# Mutating an antibody against the Rho modulator ROF

The target is a gammaproteobacterial protein of the modulator of Rho-dependent transcription termination (ROF) superfamily: MLKCDLHDYIEIVCLYHYPLKLTLSSGAVFTGTALITRYNDQRQECLVIQQHQAEQLVLLEDIALLEVTVQNPHLQQVRFK

The starting binder is an antibody Fv: VH: EVQLVESGGGLVQPGGSLRLSCAASGLNLGGITMRWVRQAPGKGLEWVSLILLPDATFYADSVKGRFIISRHNSKNILYLQMNSLRAEDTAVYFCARTGHTFSLEVWGQGTAVTVSA VL: DIQLTQSPSFLSASVGDRVTITCRASQGRYYNLAWYQQKPGRAPKLLIYADDILQSGVPSRFSGSGSGTVFTLTISSLQPEDFATYYCQQSYGHSLTFGQGTKLEIK

Predicted structure:
């Protein structure tokens, strides 16, 4: 589940543009609305989240915990690490 | 190794129904994103339907209200129930596993559906 | 909906040629483009995802480039097995959009 299913969970939050709270392995926390995945200049896969008027790229490999901050029928939280 | 094998295609009259199956091996269909894509004879590819966890479904406008995507987790089979079939639904139907950046990494070989009087 | 227009629709080329196929999207956005190869009677095969990332097992003579609304697939030295139809694809939300296809035939 963890390794094979990461992209499926990311696809869900992106398709519905859910507001997220992401906790990274470093302990850093990011909040924002899921938009899409893309690769950065180092060819690493990132989740793009919208924060107010800016976009933030968050490395998928750095995410430890993903939480959806609104009630929904699909998922509320997923621990990756 | 992941393999997808479609079945259930055939000849059907307009207004009829048909259920397509997509059997998966090397992959548990529960909890993953799957799609149906079709290709009319001599034409390009057209997305048909999507299923997500747990039972979120989406459809192309051309089939909405007539087609139902579903899956049977214990049998590991994806279905496409096609109702009220029309001549324009004539196509080869492929099931596919969504991968990185919403690309379609794994495809079945397709099953042919012909809708004609 | 996003429309994808490929050019050319038909291309005749010889083994060893450098071939370029263009996919133009009707609007720009933060989306990734994929390229597929399809031989007659066969399922499509993923070649390139995320604009320019080569799928595992695909020969390095295939490459992708582009951004915004214009993307290209390049085959640097055409081989006999490369004669096929090529499709570009992008996703926007839950739906997928494919280009109309480019048929590449042997001259």
């Amino acid at each position: 589940m963890l390794k094979c299913d990461l992209h499926d969970y990311i696809e869900i939050v992106c398709l519905y543009h859910y507001p997220l709270k992401l906790t990274l392995s470093s302990g850093a926390v990011f909040t924002g609305t899921a938009l899409i995945t893309r690769y950065n200049d180092q060819r690493q896969e990132c989740l793009v989240i919208q924060q107010h008027q800016a976009e933030q790229l968050v490395l998928l490999e750095d995410i430890a915990l993903l939480e959806v901050t609104v009630q929904n029928p699909h998922l509320q939280q997923v621990r990756f690490k | 190794e992941v393999q997808l094998v479609e079945s259930g295609g055939g000849l059907v009259q307009p207004g009829g129904s048909l259920r397509l199956s997509c059997a998966a091996s090397g992959l548990n269909l529960g909890g993953i994103t799957m799609r149906w894509v079709r290709q009319a004879p001599g034409k390009g590819l057209e997305w048909v339907s999507l299923i997500l966890l747990p039972d979120a479904t989406f459809y192309a406008d051309s089939v909405k209200g007539r087609f139902i995507i579903s899956r049977h987790n214990s049998k590991n089979i994806l279905y496409l129930q096609m109702n009220s079939l029309r001549a324009e639904d004539t196509a080869v139907y492929f099931c596919a596993r969504t991968g990185h950046t919403f690309s379609l990494e794994v495809w079945g070989q397709g099953t042919a559906v012909t809708v004609s009087a | 909906d996003i429309q994808l227009t490929q050019s050319p629709s038909f291309l005749s080329a010889s083994v060893g040629d450098r071939v370029t196929i263009t996919c133009r999207a009707s609007q720009g956005r933060y989306y990734n483009l994929a390229w597929y190869q399809q031989k007659p009677g066969r399922a499509p095969k993923l070649l390139i995802y995320a604009d320019d990332i080569l799928q595992s097992g695909v020969p390095s003579r295939f490459s992708g480039s582009g951004s915004g609304t214009v993307f290209t697939l390049t085959i640097s030295s055409l081989q006999p097995e490369d004669f096929a139809t090529y499709y570009c694809q992008q996703s926007y939300g839950h739906s997928l959009t494919f280009g109309q296809g480019t048929k590449l035939e042997i001259k």

The site spans a target helix carrying H7, D8, E11, I12, L15 and Y16, strands carrying L35 to Y39, R43, E45 and E55, and a loop around H74. Target residues have no prefix. Antibody residues are marked H: (heavy) or L: (light) and numbered sequentially along each chain.

Every structure and binding outcome here is computed, not measured. Each mutant is built on the best design so far and compared with it.

## L:A50I

L:A50 in CDR-L2 lies against Y39. Isoleucine brings a predicted loss, and the complex cannot be modelled reliably. A branched side chain probably needs more room than the tyrosine leaves.

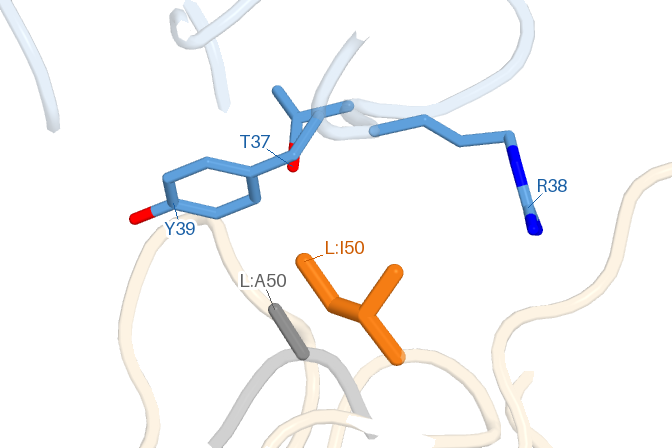
L:A50I near T37, R38 and Y39, with the old side chain gray, the new one orange and target residues blue. These views use one predicted model apiece and draw its polar contacts as dashes; the text counts only contacts that most of the models share.

## H:G31H and L:N32W

H:G31 grazes D8, while L:N32 in CDR-L1 hydrogen-bonds to the T37 backbone. The predicted loss is large, and no dependable pose emerges. Either new ring could crowd the interface.

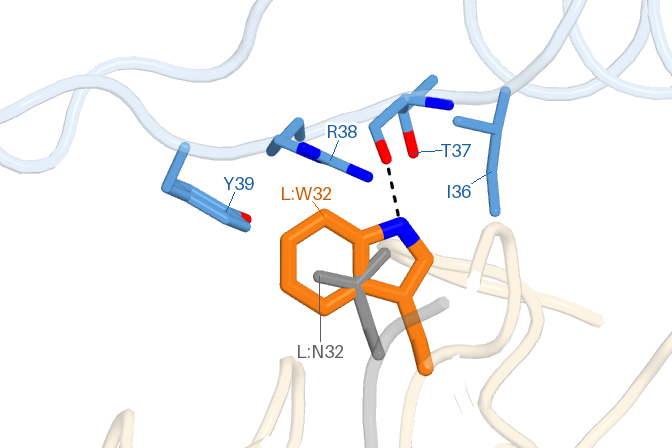
L:N32W beside I36, T37, R38 and Y39.

## H:T33Y and L:Y31Q

H:T33 in CDR-H1 hydrogen-bonds to E11 and, through its backbone, to D8. L:Y31 only brushes I36. This mutant suffers a large predicted loss, with its placement uncertain. Tyrosine may be too big so close to the helix, though the light-chain mutation could contribute.

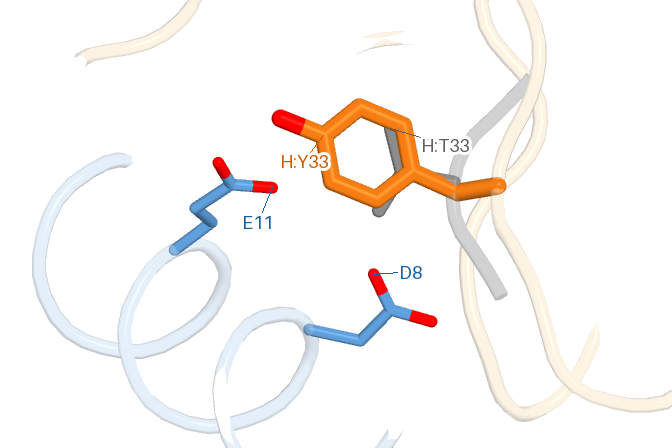
H:T33Y with D8 and E11.

## H:T98S

H:T98 in CDR-H3 rests against E11. Serine leaves predicted binding about the same. It hardly reaches E11, suggesting that threonine's methyl group adds little.

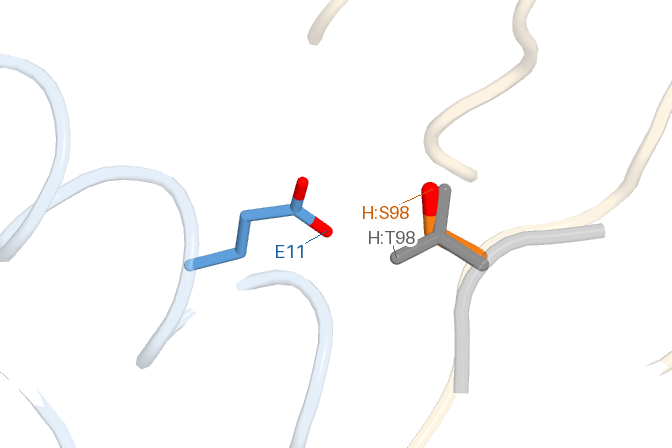
H:T98S next to E11.

## H:L53D

H:L53 in CDR-H2 packs against I12. The result is a predicted loss. Aspartate finds no lasting contact, although H:T33 adds a hydrogen bond to D8 and L:Y92 meets H17. A carboxylate is probably a poor partner for a hydrophobic residue on an acidic helix.

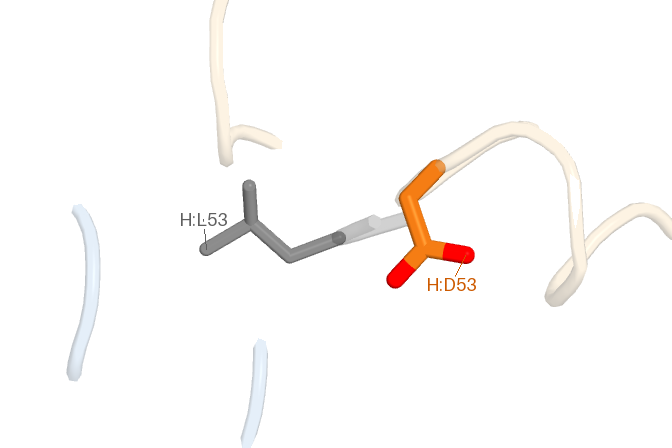
H:L53D, with the old binder overlaid on the new pose and no target residue near enough to draw.

## L:N32A and L:D52Q

L:N32 bonds to the T37 backbone, and L:D52 in CDR-L2 forms a salt bridge with R43. Replacing both gives a predicted loss and no trustworthy pose. Alanine cannot supply the side-chain hydrogen bond, nor glutamine the charge, but their effects cannot be separated.

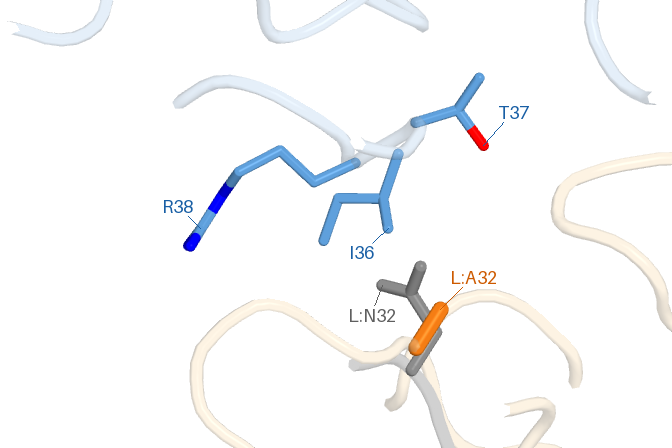
L:N32A near I36, T37 and R38.

## H:R35H

H:R35 in CDR-H1 forms a salt bridge with E11. Histidine causes a large predicted loss, leaving the binding mode unresolved. Shorter and mostly neutral, it probably cannot replace arginine as the glutamate's partner.

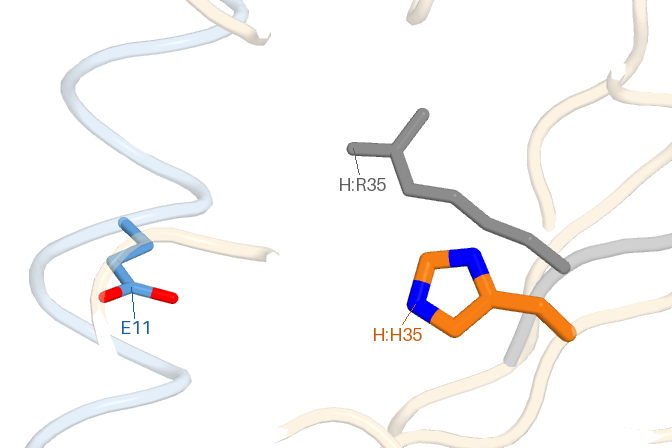
H:R35H and E11.

## H:G31N and L:D52K

H:G31 sits at the edge of D8, and L:D52 pairs with R43. Predicted binding is essentially unchanged. Asparagine still only skims D8, lysine scarcely meets R43, and H:A56 leaves H74. Since even charge reversal is tolerated in this pair, the R43 salt bridge appears dispensable.

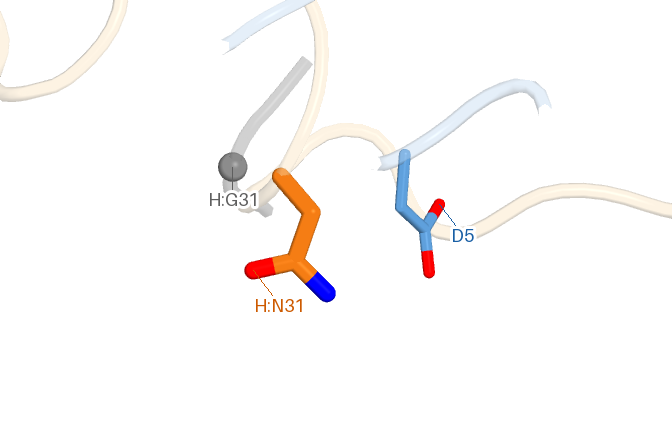
H:G31N near D5.

## H:F102P and L:Y49N

H:F102 in CDR-H3 packs against E11, and the framework residue L:Y49 against Y39. A large predicted loss follows, without a credible pose. Both mutations remove aromatic surface, and proline may also distort the loop.

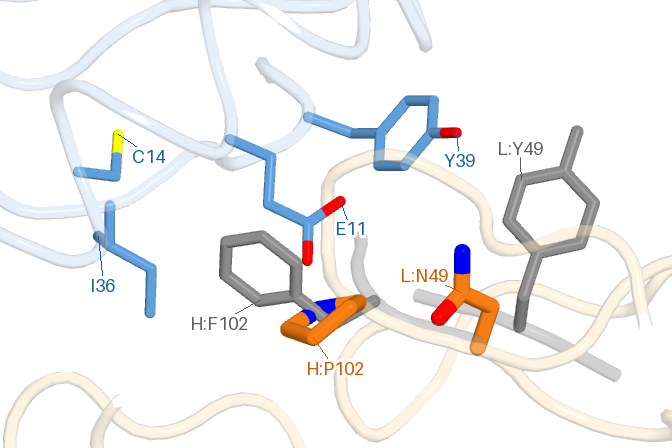
H:F102P and L:Y49N with E11, C14, I36 and Y39.

## H:T33N

H:T33 bonds to D8 through its backbone, and both touches and bonds to E11. Asparagine yields a predicted gain and is carried forward.

It keeps those hydrogen bonds, adds a bond to the D8 backbone and packs against D8. Elsewhere H:T98 bonds to E11 and H:F102 reaches I10, while H:F58 leaves Y16. A compact amide seems to offer the helix extra hydrogen bonding without tyrosine's bulk.

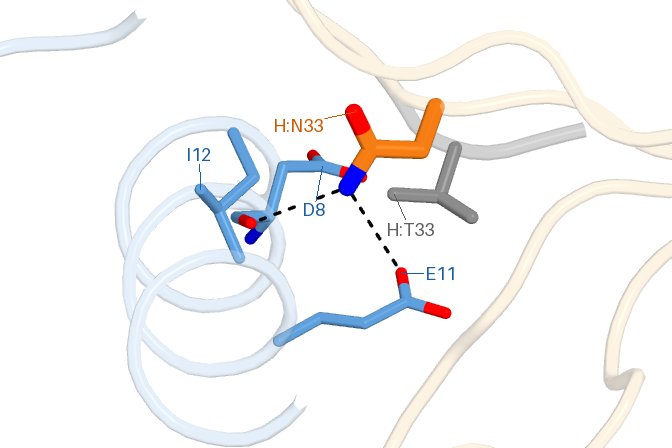
H:T33N with D8, E11 and I12.

## H:L52Q and H:T101H

H:L52 in CDR-H2 covers I12, L15 and Y16, and H:T101 in CDR-H3 lies against Y39. The predicted loss is large, and the antibody has no well-defined position. Glutamine may suit the hydrophobic patch poorly, or histidine may crowd the strand.

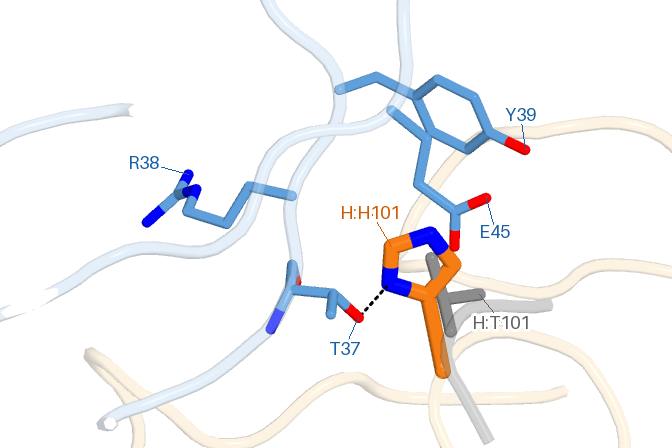
H:T101H among T37, R38, Y39 and E45.

## H:P54L and H:T98S

H:P54 in CDR-H2 touches H74, while H:T98 now both touches and bonds to E11. Together the mutations give a predicted gain, and both are kept.

Leucine reaches I12, H74 and L75, and serine retains the E11 bond. H:L53 settles against D8 and I12, and H:N33 adds a bond to D8. Broader hydrophobic contact is a plausible cause, since serine alone made little difference earlier, but leucine is never tested by itself.

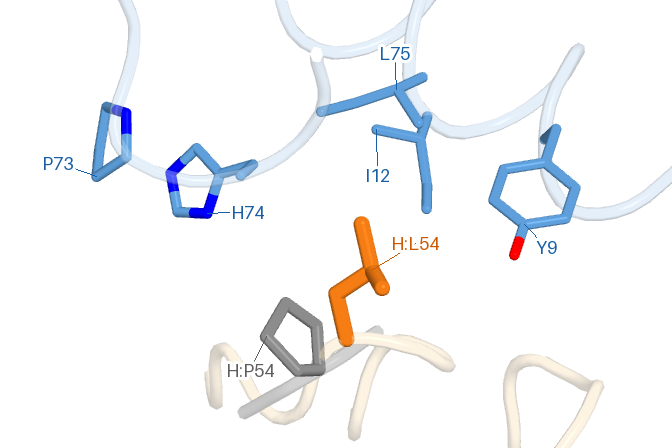
H:P54L with Y9, I12, P73, H74 and L75.

## H:L52Q and H:T101H on the updated design

H:L52 now contacts I12 and Y16, and H:T101 touches Y39 and bonds through its backbone to E45. The pair again produces a large predicted loss.

Histidine hydrogen-bonds to T37 and E45 and packs along the strand, and L:Y49 bonds to Y39. However, glutamine keeps only I12, H:L54 leaves I12, H:F58 leaves L15, and H:H100 loses its Y39 bond. The new polar contacts apparently fail to offset these losses.

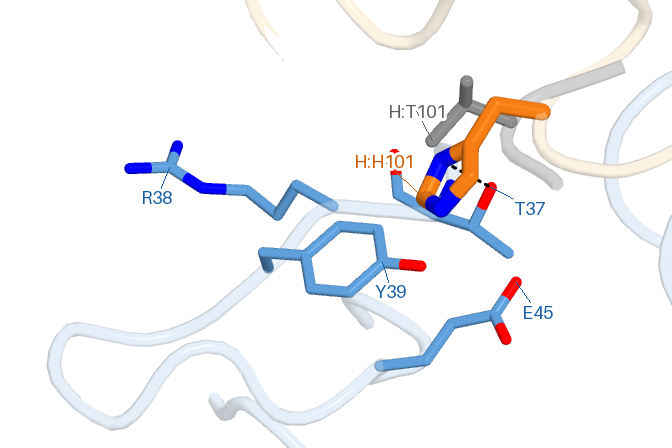
H:T101H against T37, R38, Y39 and E45.

## H:F58E and H:S98K

H:F58 in CDR-H2 rests on L15 and Y16, and H:S98 bonds to E11. This mutant shows a predicted gain and becomes the best design so far.

Glutamate hydrogen-bonds to Y16. Lysine lies along H7, D8 and E11, bonding to H7 and forming a salt bridge with D8. H:L54 gives up I12, and H:H100 its E45 bond. Added positive charge should suit the acidic helix, though either mutation could account for the gain.

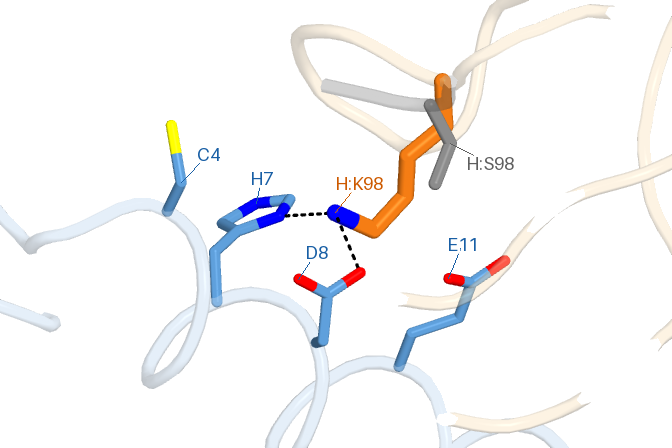
H:S98K with C4, H7, D8 and E11.

## H:L52Q and H:H100R

H:L52 contacts I12 and Y16, while H:H100 in CDR-H3 packs against and bonds to Y39. The outcome is a large predicted loss.

Glutamine touches I12 and L15, and arginine trades Y39 for H7 and a salt bridge with E45. H:K98 gains a salt bridge with E11, but H:N33 loses packing and backbone hydrogen bonds at D8. The hold on the helix may be disturbed.

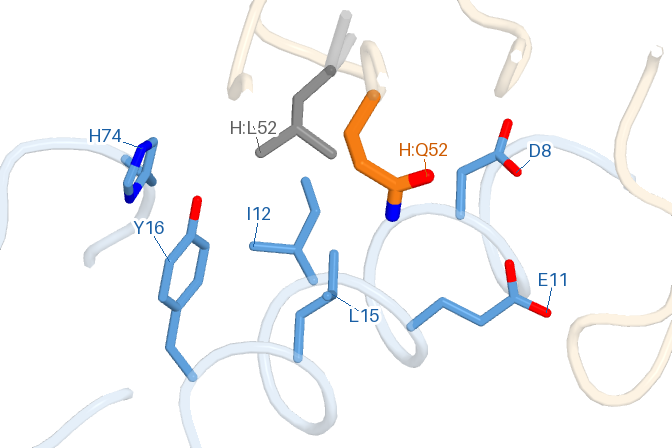
H:L52Q with D8, E11, I12, L15, Y16 and H74.

## H:G31S and L:H94V

H:G31 is barely in reach of D5 and D8, as is L:H94 in CDR-L3 of L15. The prediction is about level. Serine stays peripheral, valine meets Y16, H:L54 touches Y9, and L:Y92 bonds to H17. These additions at the rim seem to count for little.

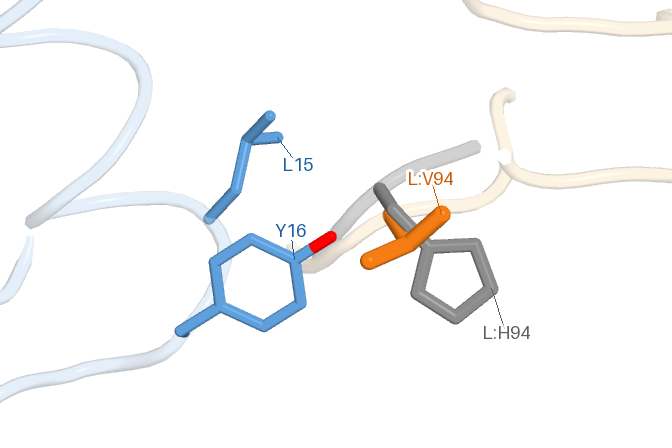
L:H94V beside L15 and Y16.

## H:L50T and L:Y30F

H:L50 in CDR-H2 grazes L15. L:Y30 in CDR-L1 packs against L35, I36 and E55 and hydrogen-bonds to E55. The mutant incurs a large predicted loss, and neither new residue holds a consistent contact. Phenylalanine lacks the hydroxyl for E55, but shrinking H:L50 might also unsettle its loop.

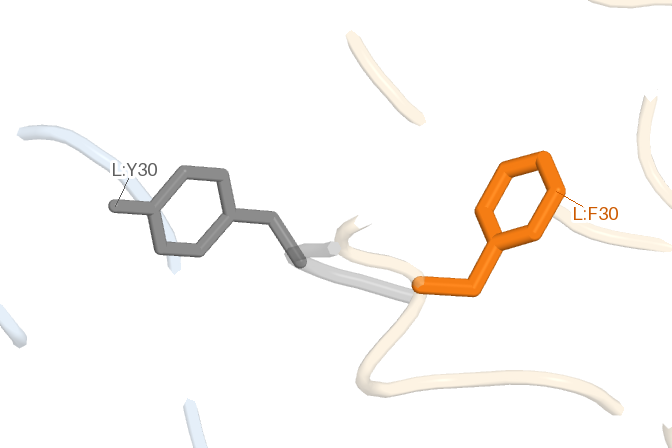
L:Y30F, with the old binder overlaid on the new pose and no target residue near enough to draw.

## H:H100R

H:H100 touches and bonds to Y39. Arginine alone makes no clear predicted difference. It packs against Y39 and E45 without that bond, and H:N33 drops a bond to D8. This tolerance points to H:L52Q, alone or in combination, as the source of the large loss when the two are paired.

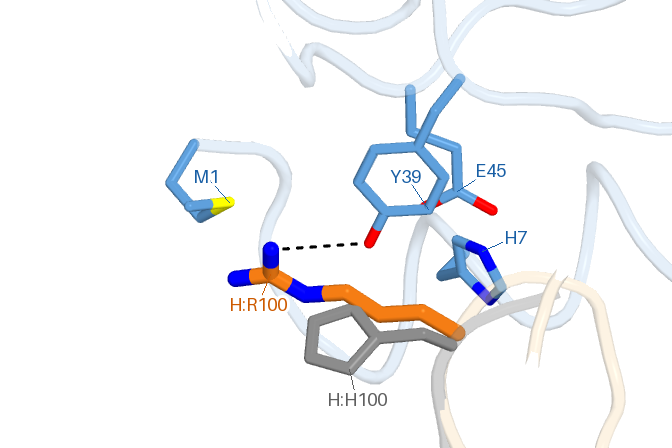
H:H100R with M1, H7, Y39 and E45.

## The resulting design

The best design overall carries H:T33N, H:P54L, H:F58E and H:T98K, the last reached by way of serine: VH: EVQLVESGGGLVQPGGSLRLSCAASGLNLGGINMRWVRQAPGKGLEWVSLILLLDATEYADSVKGRFIISRHNSKNILYLQMNSLRAEDTAVYFCARKGHTFSLEVWGQGTAVTVSA VL: DIQLTQSPSFLSASVGDRVTITCRASQGRYYNLAWYQQKPGRAPKLLIYADDILQSGVPSRFSGSGSGTVFTLTISSLQPEDFATYYCQQSYGHSLTFGQGTKLEIK

It shows a large predicted gain over the start, with moderate confidence in the modelled interface.

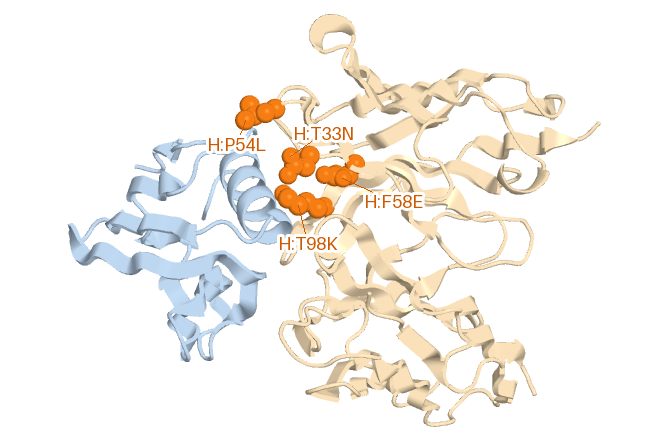
The final complex, with the target pale blue, the binder pale orange and side chains that differ from the start as orange spheres.

## What this target wants from a binder

The predictions favor positive charge and compact hydrogen-bonding groups at D8 and E11. H:R35 pairs with E11, H:R97 and H:K98 pair with D8, and H:N33 bonds to both acids. Around I12, Y16 and H74 they favor hydrophobic side chains, here leucines at H:52, H:53 and H:54, with H:E58 bonding to Y16. H:F102 supplies aromatic packing between the helix and T37.

On the strands, the favored design surrounds Y39 with H:H100, H:T101, L:Y49, L:I53 and a small L:A50. L:N32 bonds to the T37 backbone and L:Y30 to E55. Evidence for several of these comes only from paired mutations or modelled contacts. H:100 accepts arginine, and the R43 salt bridge looks optional.

The predictions argue against histidine at H:35, aspartate at H:53, isoleucine at L:50 and glutamine at H:52. With less certainty, they also disfavor large rings at H:33 or L:32 and removal of the aromatic rings at H:102 and L:49 or the hydroxyl at L:30.